Side-chain replacements in a nanobody against a putative zinc protease domain

The site on this putative ATP-dependent zinc protease domain-containing protein poses a mixed chemical problem. A short helical stretch carries proline and glutamate, while the strands and an adjoining loop set aromatic and aliphatic side chains among charged ones. A binder has to cover the nonpolar surface without stranding those charges.

Target: MTAKITVGWREWLSLPELGIEKVKAKIDTGARTSCIHALNIEEYEVDGEKWVKFITQPLQEDEETQVVCNAKVKKKKHVTSSGGQKELRYFIETTLHSGKYSWPIEITLTSRATMKFRMLLGRTAMENRIVVDPALSHLL

Starting nanobody: QLQLVESGGGLVQAGGSMRLSCAASGTFDIFEVGWHRQAPGKQRELVAKIANTAITYDDSVKGRFTISRDNTKNTVYLQMNSLKVEDTAVYYCAAITNGPRPRRYWGQGTQVTVSS

Computed backbone of the complex, before any changes:
């Protein structure tokens, strides 16, 4: 069993299956499931399986840089936000990549246009893999 | 309509090598392209794919097969080394297009037969 990876409270990550080369994520132990900024979510089918197409804006304070993403839907489920509002969200599974590390994560799609971070990395992506040092950033 | 044409299949001895090619014709934005195979009596299964910049291999072929893409020729390759009898199958090229109606397209398939 390999030792857990030490990361800072915020990290640059990539989601190569989605075509996202670089997104800044908050490492958020207060969130169970990861989420990423997504707009214009459109559902479609490929070979009887449900997929979504969406647009993300992976750079902070940059609405002009957009990435068109496609992913297979894992499930669609109501999630309660930190503000107490219920939202029906798509869950997808994708590969997280950072430096020499790579593993599959479950991530939800929601609008984060007004939020400080376009991506949150939640506990299900951290379990048995990372330890967060809140004094550090961008250890990648 | 996107057309996918596979080539390079045939008969090869176990331990040998073979390279499959898949030429894509048409003016489509492709976000995922790859190879699937179907052995006699089995379901079609993923072998390898390229999704944007991510490459994925089935565990049974890791270290032996390499997928690559030549964007100037609009062609995807599957280099198959250290072939085993259980690699015998019809190999299909598949692609998923972007655009208003994303859908998967399949080639006609090419037979790969590995003899012991």
């Amino acid at each position: 069993m390999t030792a857990k990876i030490t990361v800072g409270w915020r990290e640059w990550l990539s989601l190569p299956e989605l075509g996202i080369e670089k997104v800044k994520a908050k490492i958020d132990t207060g969130a169970r499931t990861s989420c990423i900024h997504a707009l214009n979510i459109e559902e479609y089918e490929v070979d009887g399986e449900k997929w979504v197409k969406f647009i993300t804006q992976p750079l902070q304070e940059d609405e002009e840089t957009q990435v068109v993403c496609n992913a297979k839907v894992k499930k669609k489920k109501h999630v309660t936000s930190s503000g107490g509002q219920k939202e029906l969200r798509y869950f997808i599974e994708t590969t997280l990549h950072s430096g020499k590390y790579s593993w599959p994560i479950e991530i939800t799609l929601t609008s984060r246009a007004t939020m400080k971070f376009r991506m949150l990395l939640g506990r299900t992506a951290m379990e048995n893999r990372i330890v967060v040092d809140p004094a550090l950033s961008h250890l990648l | 309509q996107l057309q996918l044409v596979e080539s390079g299949g045939g008969l090869v001895q176990a331990g040998g090598s073979m390279r499959l090619s898949c030429a894509a014709s048409g003016t489509f934005d492709i976000f995922e392209v790859g190879w699937h195979r179907q052995a006699p009596g089995k379901q079609r299964e993923l072998v390898a794919k390229i999704a944007n910049t991510a490459i994925t291999y089935d565990d049974s072929v890791k270290g032996r097969f390499t997928i690559s893409r030549d964007n100037t020729k609009n062609t995807v390759y599957l280099q198959m080394n250290s072939l085993k009898v259980e690699d015998t199958a019809v190999y299909y090229c598949a692609a998923i297009t972007n655009g208003p109606r994303p859908r998967r397209y399949w080639g006609q398939g090419t037979q790969v037969t590995v003899s012991s």

Every structure here is predicted, and every verdict on binding is computed from its interface rather than measured. Numbering is sequential along each chain, without an antibody scheme. Replacements are always in the nanobody, and each mutant is compared with the template, the best design so far.

1. Thr53Gly removes a CDR2 side chain that only grazes target Pro16. In the model, it appears to leave the nanobody far worse at binding. No reliable pose emerges, and with so little contact at stake, I suspect that glycine loosens the loop.

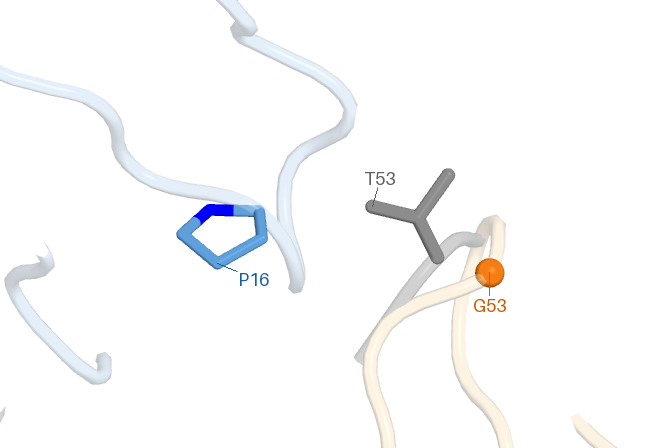
Thr53Gly near target Pro16, with the old side chain gray, the new residue orange and the target blue. Dashes in these pictures mark polar contacts in a single prediction; only those that persist from model to model count as bonds in the text.

2. Ala54Ser adds a hydroxyl where CDR2 rests on target Pro16 and Glu17. Predicted binding afterward is weaker. Serine keeps both contacts but gains no hydrogen bond, so its hydroxyl may be shielded from water without compensation.

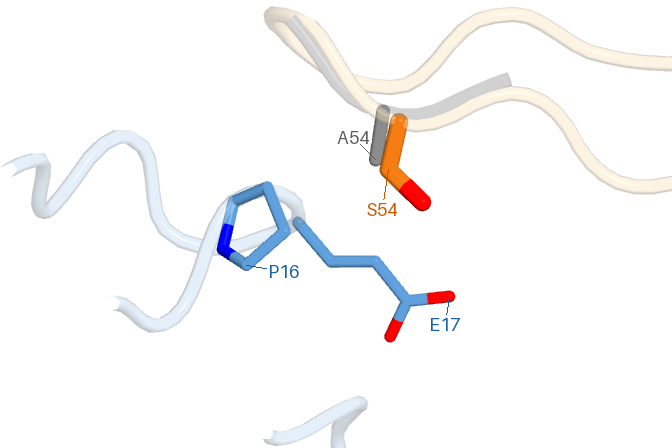
Ala54Ser beside target Pro16 and Glu17.

3. Ile30Tyr changes a CDR1 residue with no lasting target contact. It improves predicted affinity and becomes the template. Tyrosine makes no steady contact either, but nanobody Ile96 now reaches target Val46, while nanobody Asn98 loses its hydrogen bond to target Asn70. The benefit is probably indirect, through the seating of CDR3.

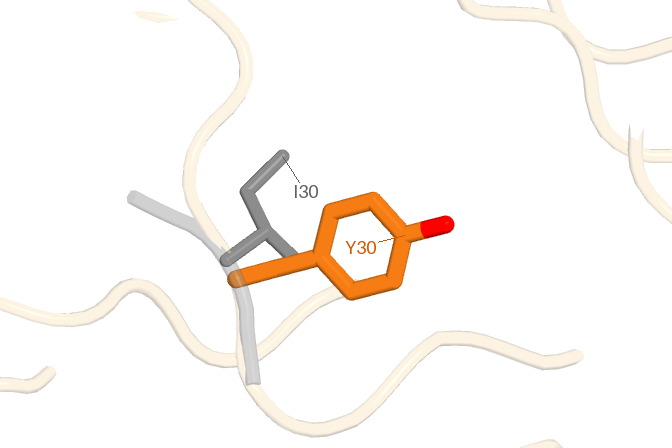
Ile30Tyr, with no target residue near enough to draw.

4. Gly99Asp alters a CDR3 residue whose backbone hydrogen-bonds to target Lys53. Its computed effect is to weaken binding greatly, leaving no convincing pose. Aspartate near lysine looks attractive, but the loop may need a backbone shape that glycine adopts more easily.

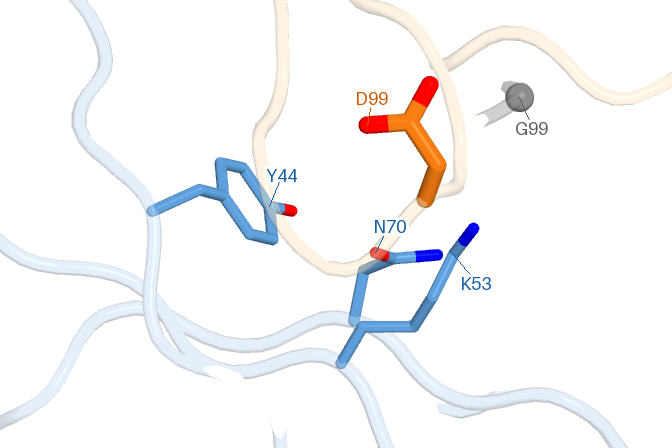
Gly99Asp on the template's pose, with target Tyr44, Lys53 and Asn70.

5. Phe31Tyr/Asn52Asp/Pro100Gly/Pro102Glu spans all three CDRs. Phe31 lies against target Trp51 and Asn70, and Asn52 hydrogen-bonds to the backbone of target Glu17. Pro100 brushes target Lys53, and Pro102 sits on target Tyr44. Versus the template, the mutant is predicted to bind far worse and cannot be placed reliably. Added negative charge and a floppier CDR3 are both plausible causes.

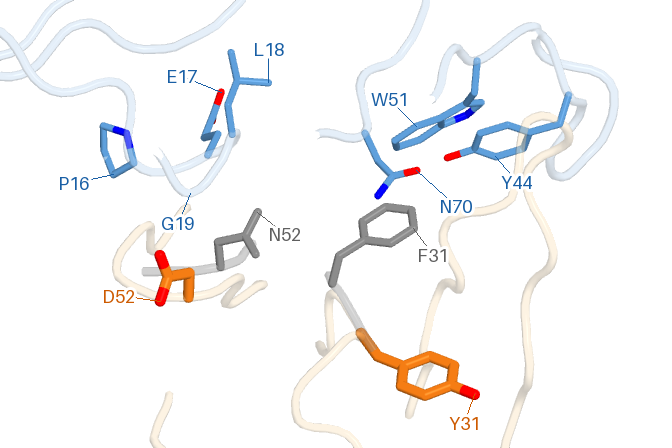
Phe31Tyr and Asn52Asp on the template's pose, with target Glu17, Trp51 and Asn70.

6. Ala51Arg/Asn52His/Ala54Trp/Pro102Ser enlarges the CDR2 residues around target Glu17 and removes the proline on target Tyr44. Here modelled binding drops sharply, with no dependable pose. Crowding against the helix is possible, though the replacements cannot be judged separately.

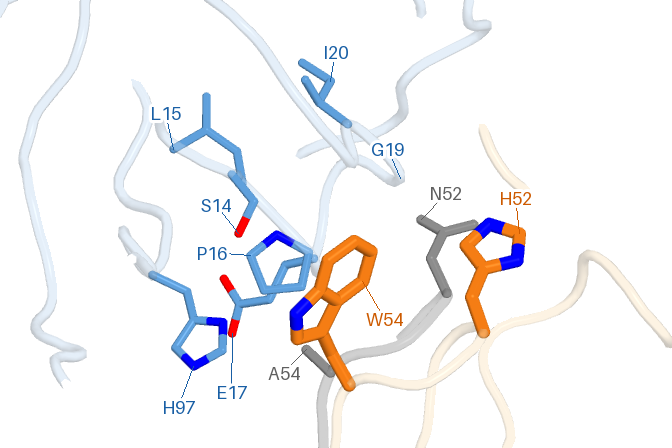
Asn52His and Ala54Trp on the template's pose, with target Pro16, Glu17 and Gly19.

7. Arg104Phe replaces the CDR3 arginine that lies along target Val46 and forms a salt bridge with target Asp47. In the model, the nanobody appears far worse at binding, and its placement is uncertain. A phenyl ring could cover valine but offers the carboxylate no partner, which probably explains the loss.

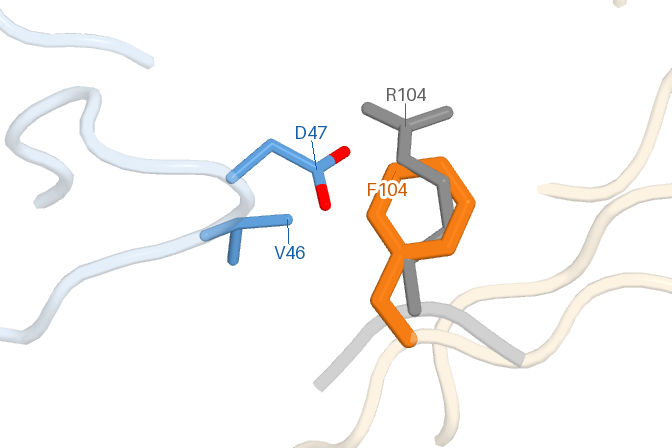
Arg104Phe on the template's pose, with target Val46 and Asp47.

8. Asn98Leu changes a CDR3 residue that now only skims target Asn70. Computed binding afterward is much weaker, with no trustworthy pose. That faint contact does not explain the result; perhaps the amide helps to shape the loop.

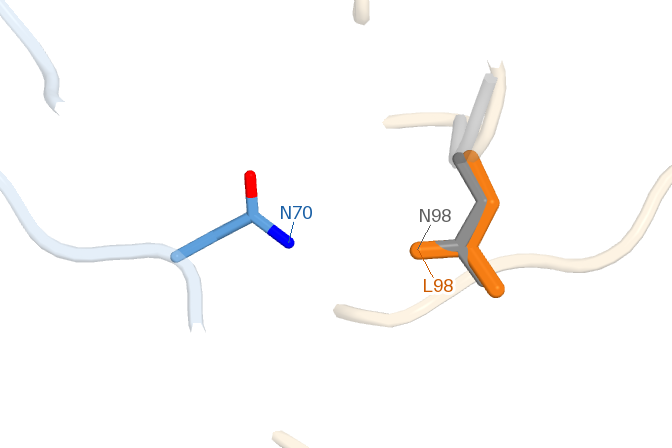
Asn98Leu near target Asn70.

9. Ala51Val enlarges a CDR2 side chain resting on target Glu17. It improves predicted affinity and is carried forward. Valine touches the same glutamate, perhaps fitting its methylene groups more snugly, although a backbone hydrogen bond between nanobody Thr53 and target Pro16 is lost.

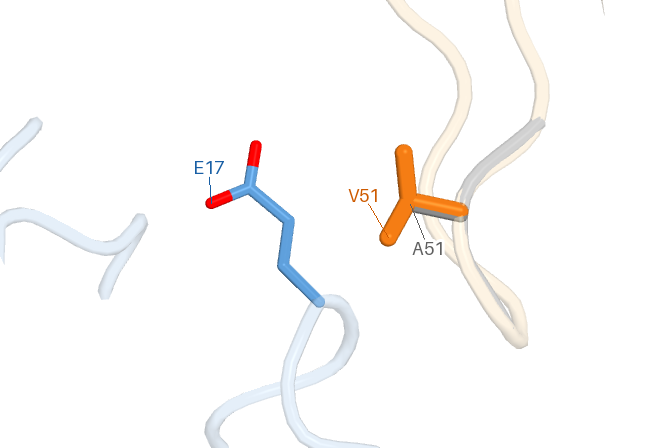
Ala51Val beside target Glu17.

10. Phe31Trp/Asn52Gln/Ala54Val/Arg104Ser enlarges the residues against target Trp51, Glu17 and Pro16 and removes the partner of target Asp47. The expected effect is to weaken binding severely, and no credible pose remains. Losing arginine fits mutant 7, but the added bulk may also matter.

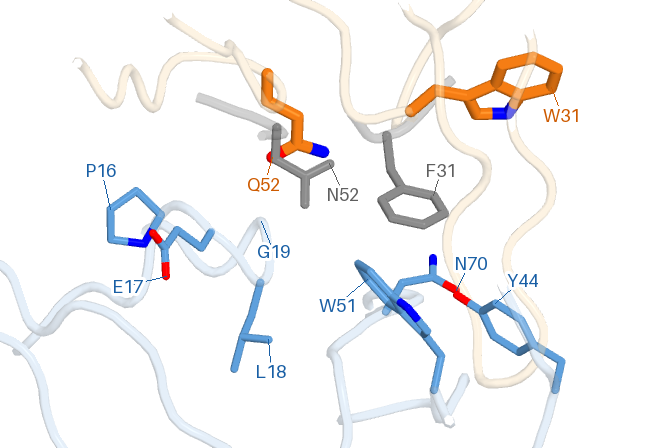
Asn52Gln and Phe31Trp on the template's pose, with target Glu17, Gly19 and Trp51.

11. Phe31Ser/Val51Trp/Ala54Asn/Ile96Phe changes Phe31 and Ile96, which share target Trp51, and Val51 and Ala54, which share target Glu17. Against the template, it is predicted to bind far worse, with no settled pose. The nonpolar fit around the target tryptophan may be spoiled, though no replacement is isolated.

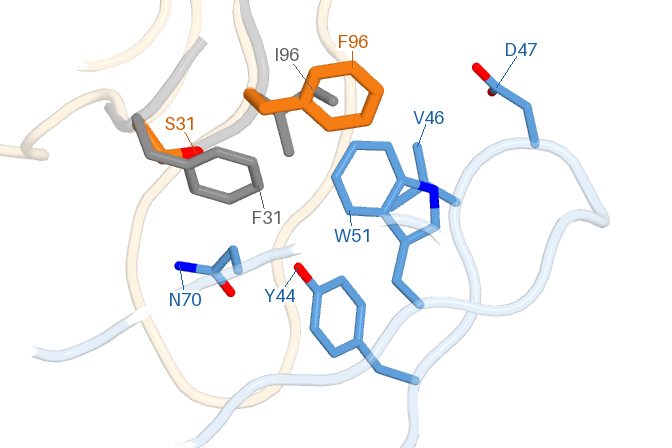
Ile96Phe and Phe31Ser on the template's pose, with target Val46, Trp51 and Asn70.

12. Phe28Ser/Asp29Ser/Thr53Met/Thr56Ser works at the margins. Phe28 and Asp29 have no stable target contact, while Thr53 and Thr56 graze target Pro16 and Glu17, respectively. Here predicted binding rises, and all four replacements enter the template. Met53 lies against target Pro16, their backbones hydrogen-bonded, whereas the serines make no steady contact. Methionine on the nonpolar proline ring is a tempting explanation, but the credit belongs to the set.

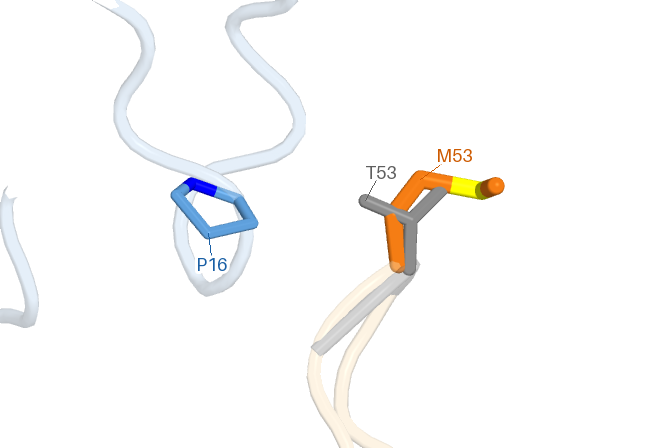
Thr53Met beside target Pro16.

13. Val51Phe puts a ring where valine meets target Glu17. In the model, the nanobody appears no better or worse at binding, so valine stays. Phenylalanine keeps that contact and reaches target Trp51, and nanobody Asn52 settles against target Glu17. The cost of accommodating the ring may cancel these gains.

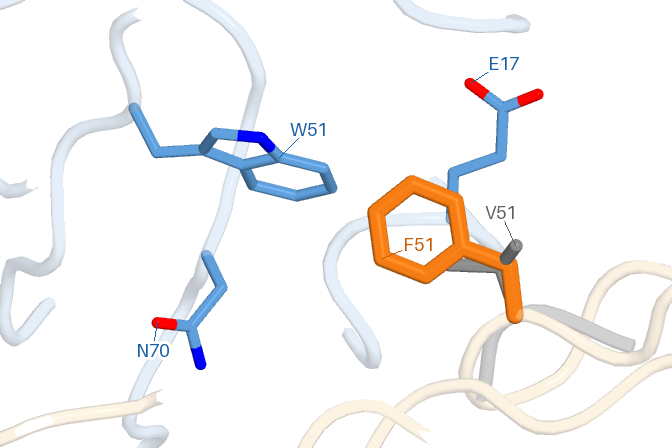
Val51Phe with target Glu17, Trp51 and Asn70.

14. Ala54Phe enlarges the methyl group on target Pro16 and Glu17. Predicted binding is about the same, and alanine is retained. The ring preserves both contacts and extends to target Thr95 and His97. There is evidently room here, which suggests that serine's problem was polarity.

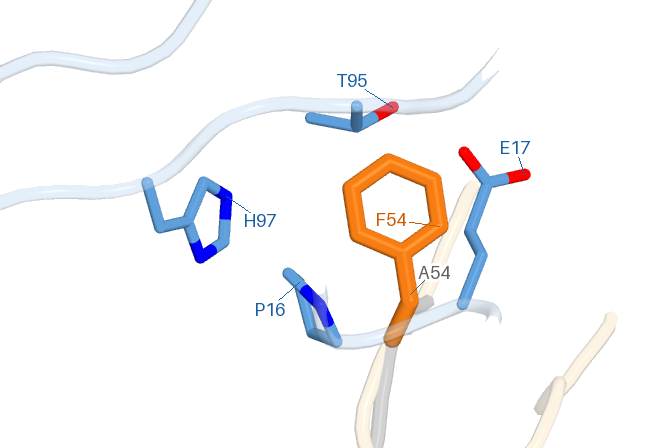
Ala54Phe with target Pro16, Glu17, Thr95 and His97.

15. Glu32Ile/Asn52Glu/Ala54Val/Ile96Phe changes a residue skimming target Trp51, the CDR2 pair on the target helix, and the isoleucine covering target Val46 and Trp51. It greatly weakens computed affinity, and the pose is unresolved. A new carboxylate near target Glu17 could be repelled, or the ring at 96 could crowd the strands.

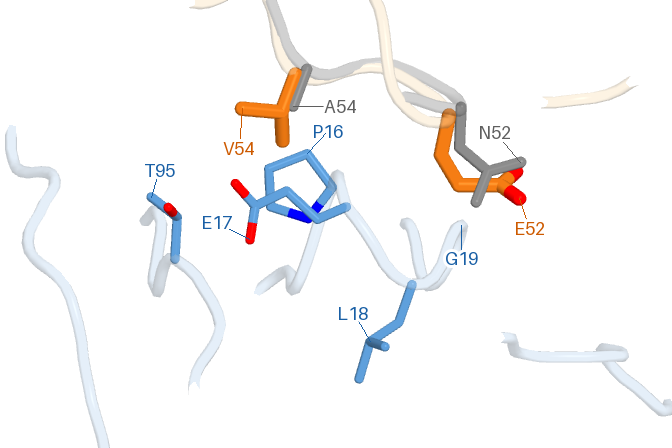
Asn52Glu and Ala54Val on the template's pose, with target Pro16, Glu17 and Gly19.

16. Arg104Asn puts a short, neutral amide in place of the arginine on target Val46 and Asp47. Its predicted effect is to weaken binding greatly. Asparagine still touches the valine and even hydrogen-bonds to the aspartate, but the salt bridge is gone. Together with mutant 7, this points to a need for positive charge, perhaps also for arginine's reach.

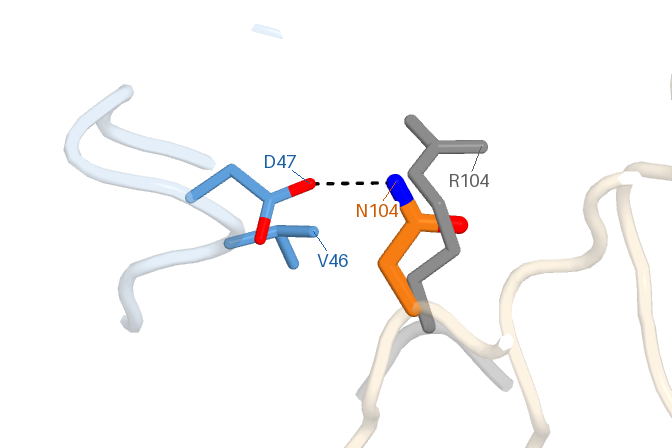
Arg104Asn beside target Val46 and Asp47.

17. Tyr30Ile restores the original residue at a position still lacking steady target contact. Versus the template, it is expected to bind worse. Isoleucine also stays off the target; nanobody Asn98 regains its bond to target Asn70, and nanobody Arg104 slips off target Val46. As in mutant 3, tyrosine seems to act through CDR3.

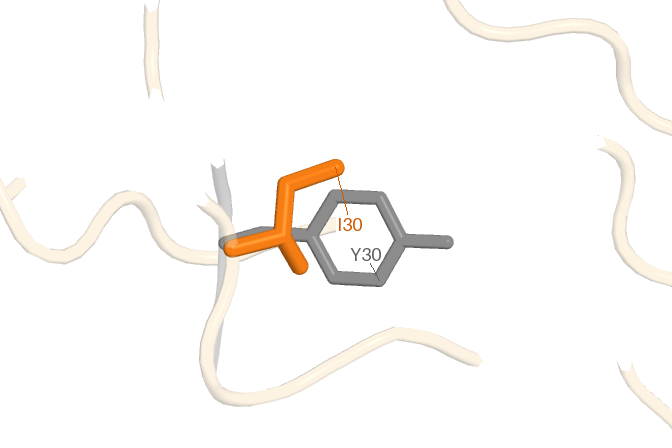
Tyr30Ile, with no target residue close enough to show.

18. Asn52Trp/Ile96Met/Gly99Asp/Pro102Arg replaces Asn52 and Gly99, hydrogen-bonded to target Glu17 and Lys53, along with Ile96 and Pro102, which cover the target's nonpolar strand residues. Here modelled binding falls steeply, without a reliable pose. Gly99Asp was very damaging alone and could suffice, so little can be inferred about the others.

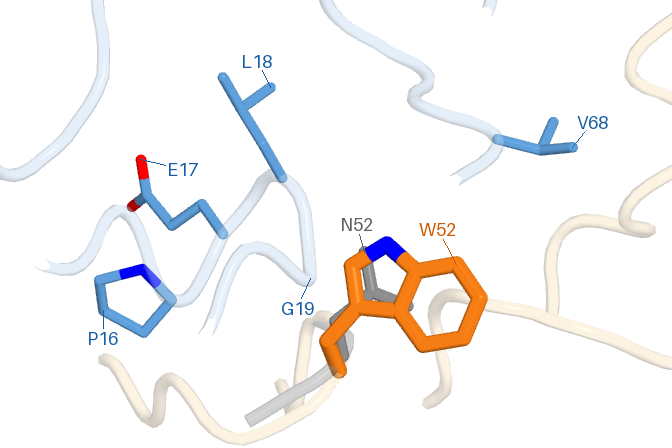
Asn52Trp on the template's pose, with target Pro16, Glu17, Gly19 and Val68.

The best design overall is mutant 12, which carries Phe28Ser/Asp29Ser/Ile30Tyr/Ala51Val/Thr53Met/Thr56Ser. It is predicted to bind far better than the starting nanobody, and its interface is modelled with confidence.

Final nanobody: QLQLVESGGGLVQAGGSMRLSCAASGTSSYFEVGWHRQAPGKQRELVAKIVNMAISYDDSVKGRFTISRDNTKNTVYLQMNSLKVEDTAVYYCAAITNGPRPRRYWGQGTQVTVSS

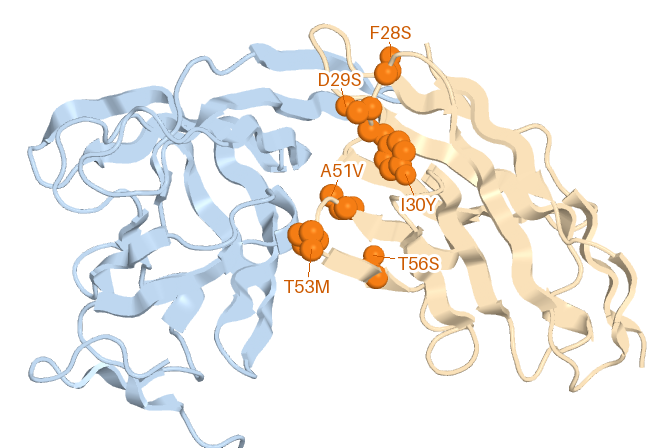
The final complex, with the target pale blue, the nanobody pale orange and side chains that differ from the start as orange spheres.

Against the target helix, the predictions favor a mostly nonpolar CDR2: valine or phenylalanine at 51, alanine or phenylalanine at 54, and Met53 on target Pro16, although that methionine was never tested alone. Nanobody Asn52 supplies a hydrogen bond to the backbone of target Glu17. Across the strands, the favored design keeps Phe31 and Ile96 on target Trp51 and Pro102 on target Tyr44. These three and Asn52 were changed only in groups, so their individual requirements remain uncertain.

Single replacements argue most clearly for Arg104 opposite target Asp47, for Asn98 and Gly99 in CDR3, and for Tyr30, despite its lack of steady contact. The predictions disfavor neutral residues at 104, glycine at 53, serine at 54 and changing several central contacts at once. Extra contacts alone do not guarantee better predicted binding, and residues that scarcely meet the target can matter a great deal, probably by shaping the loops.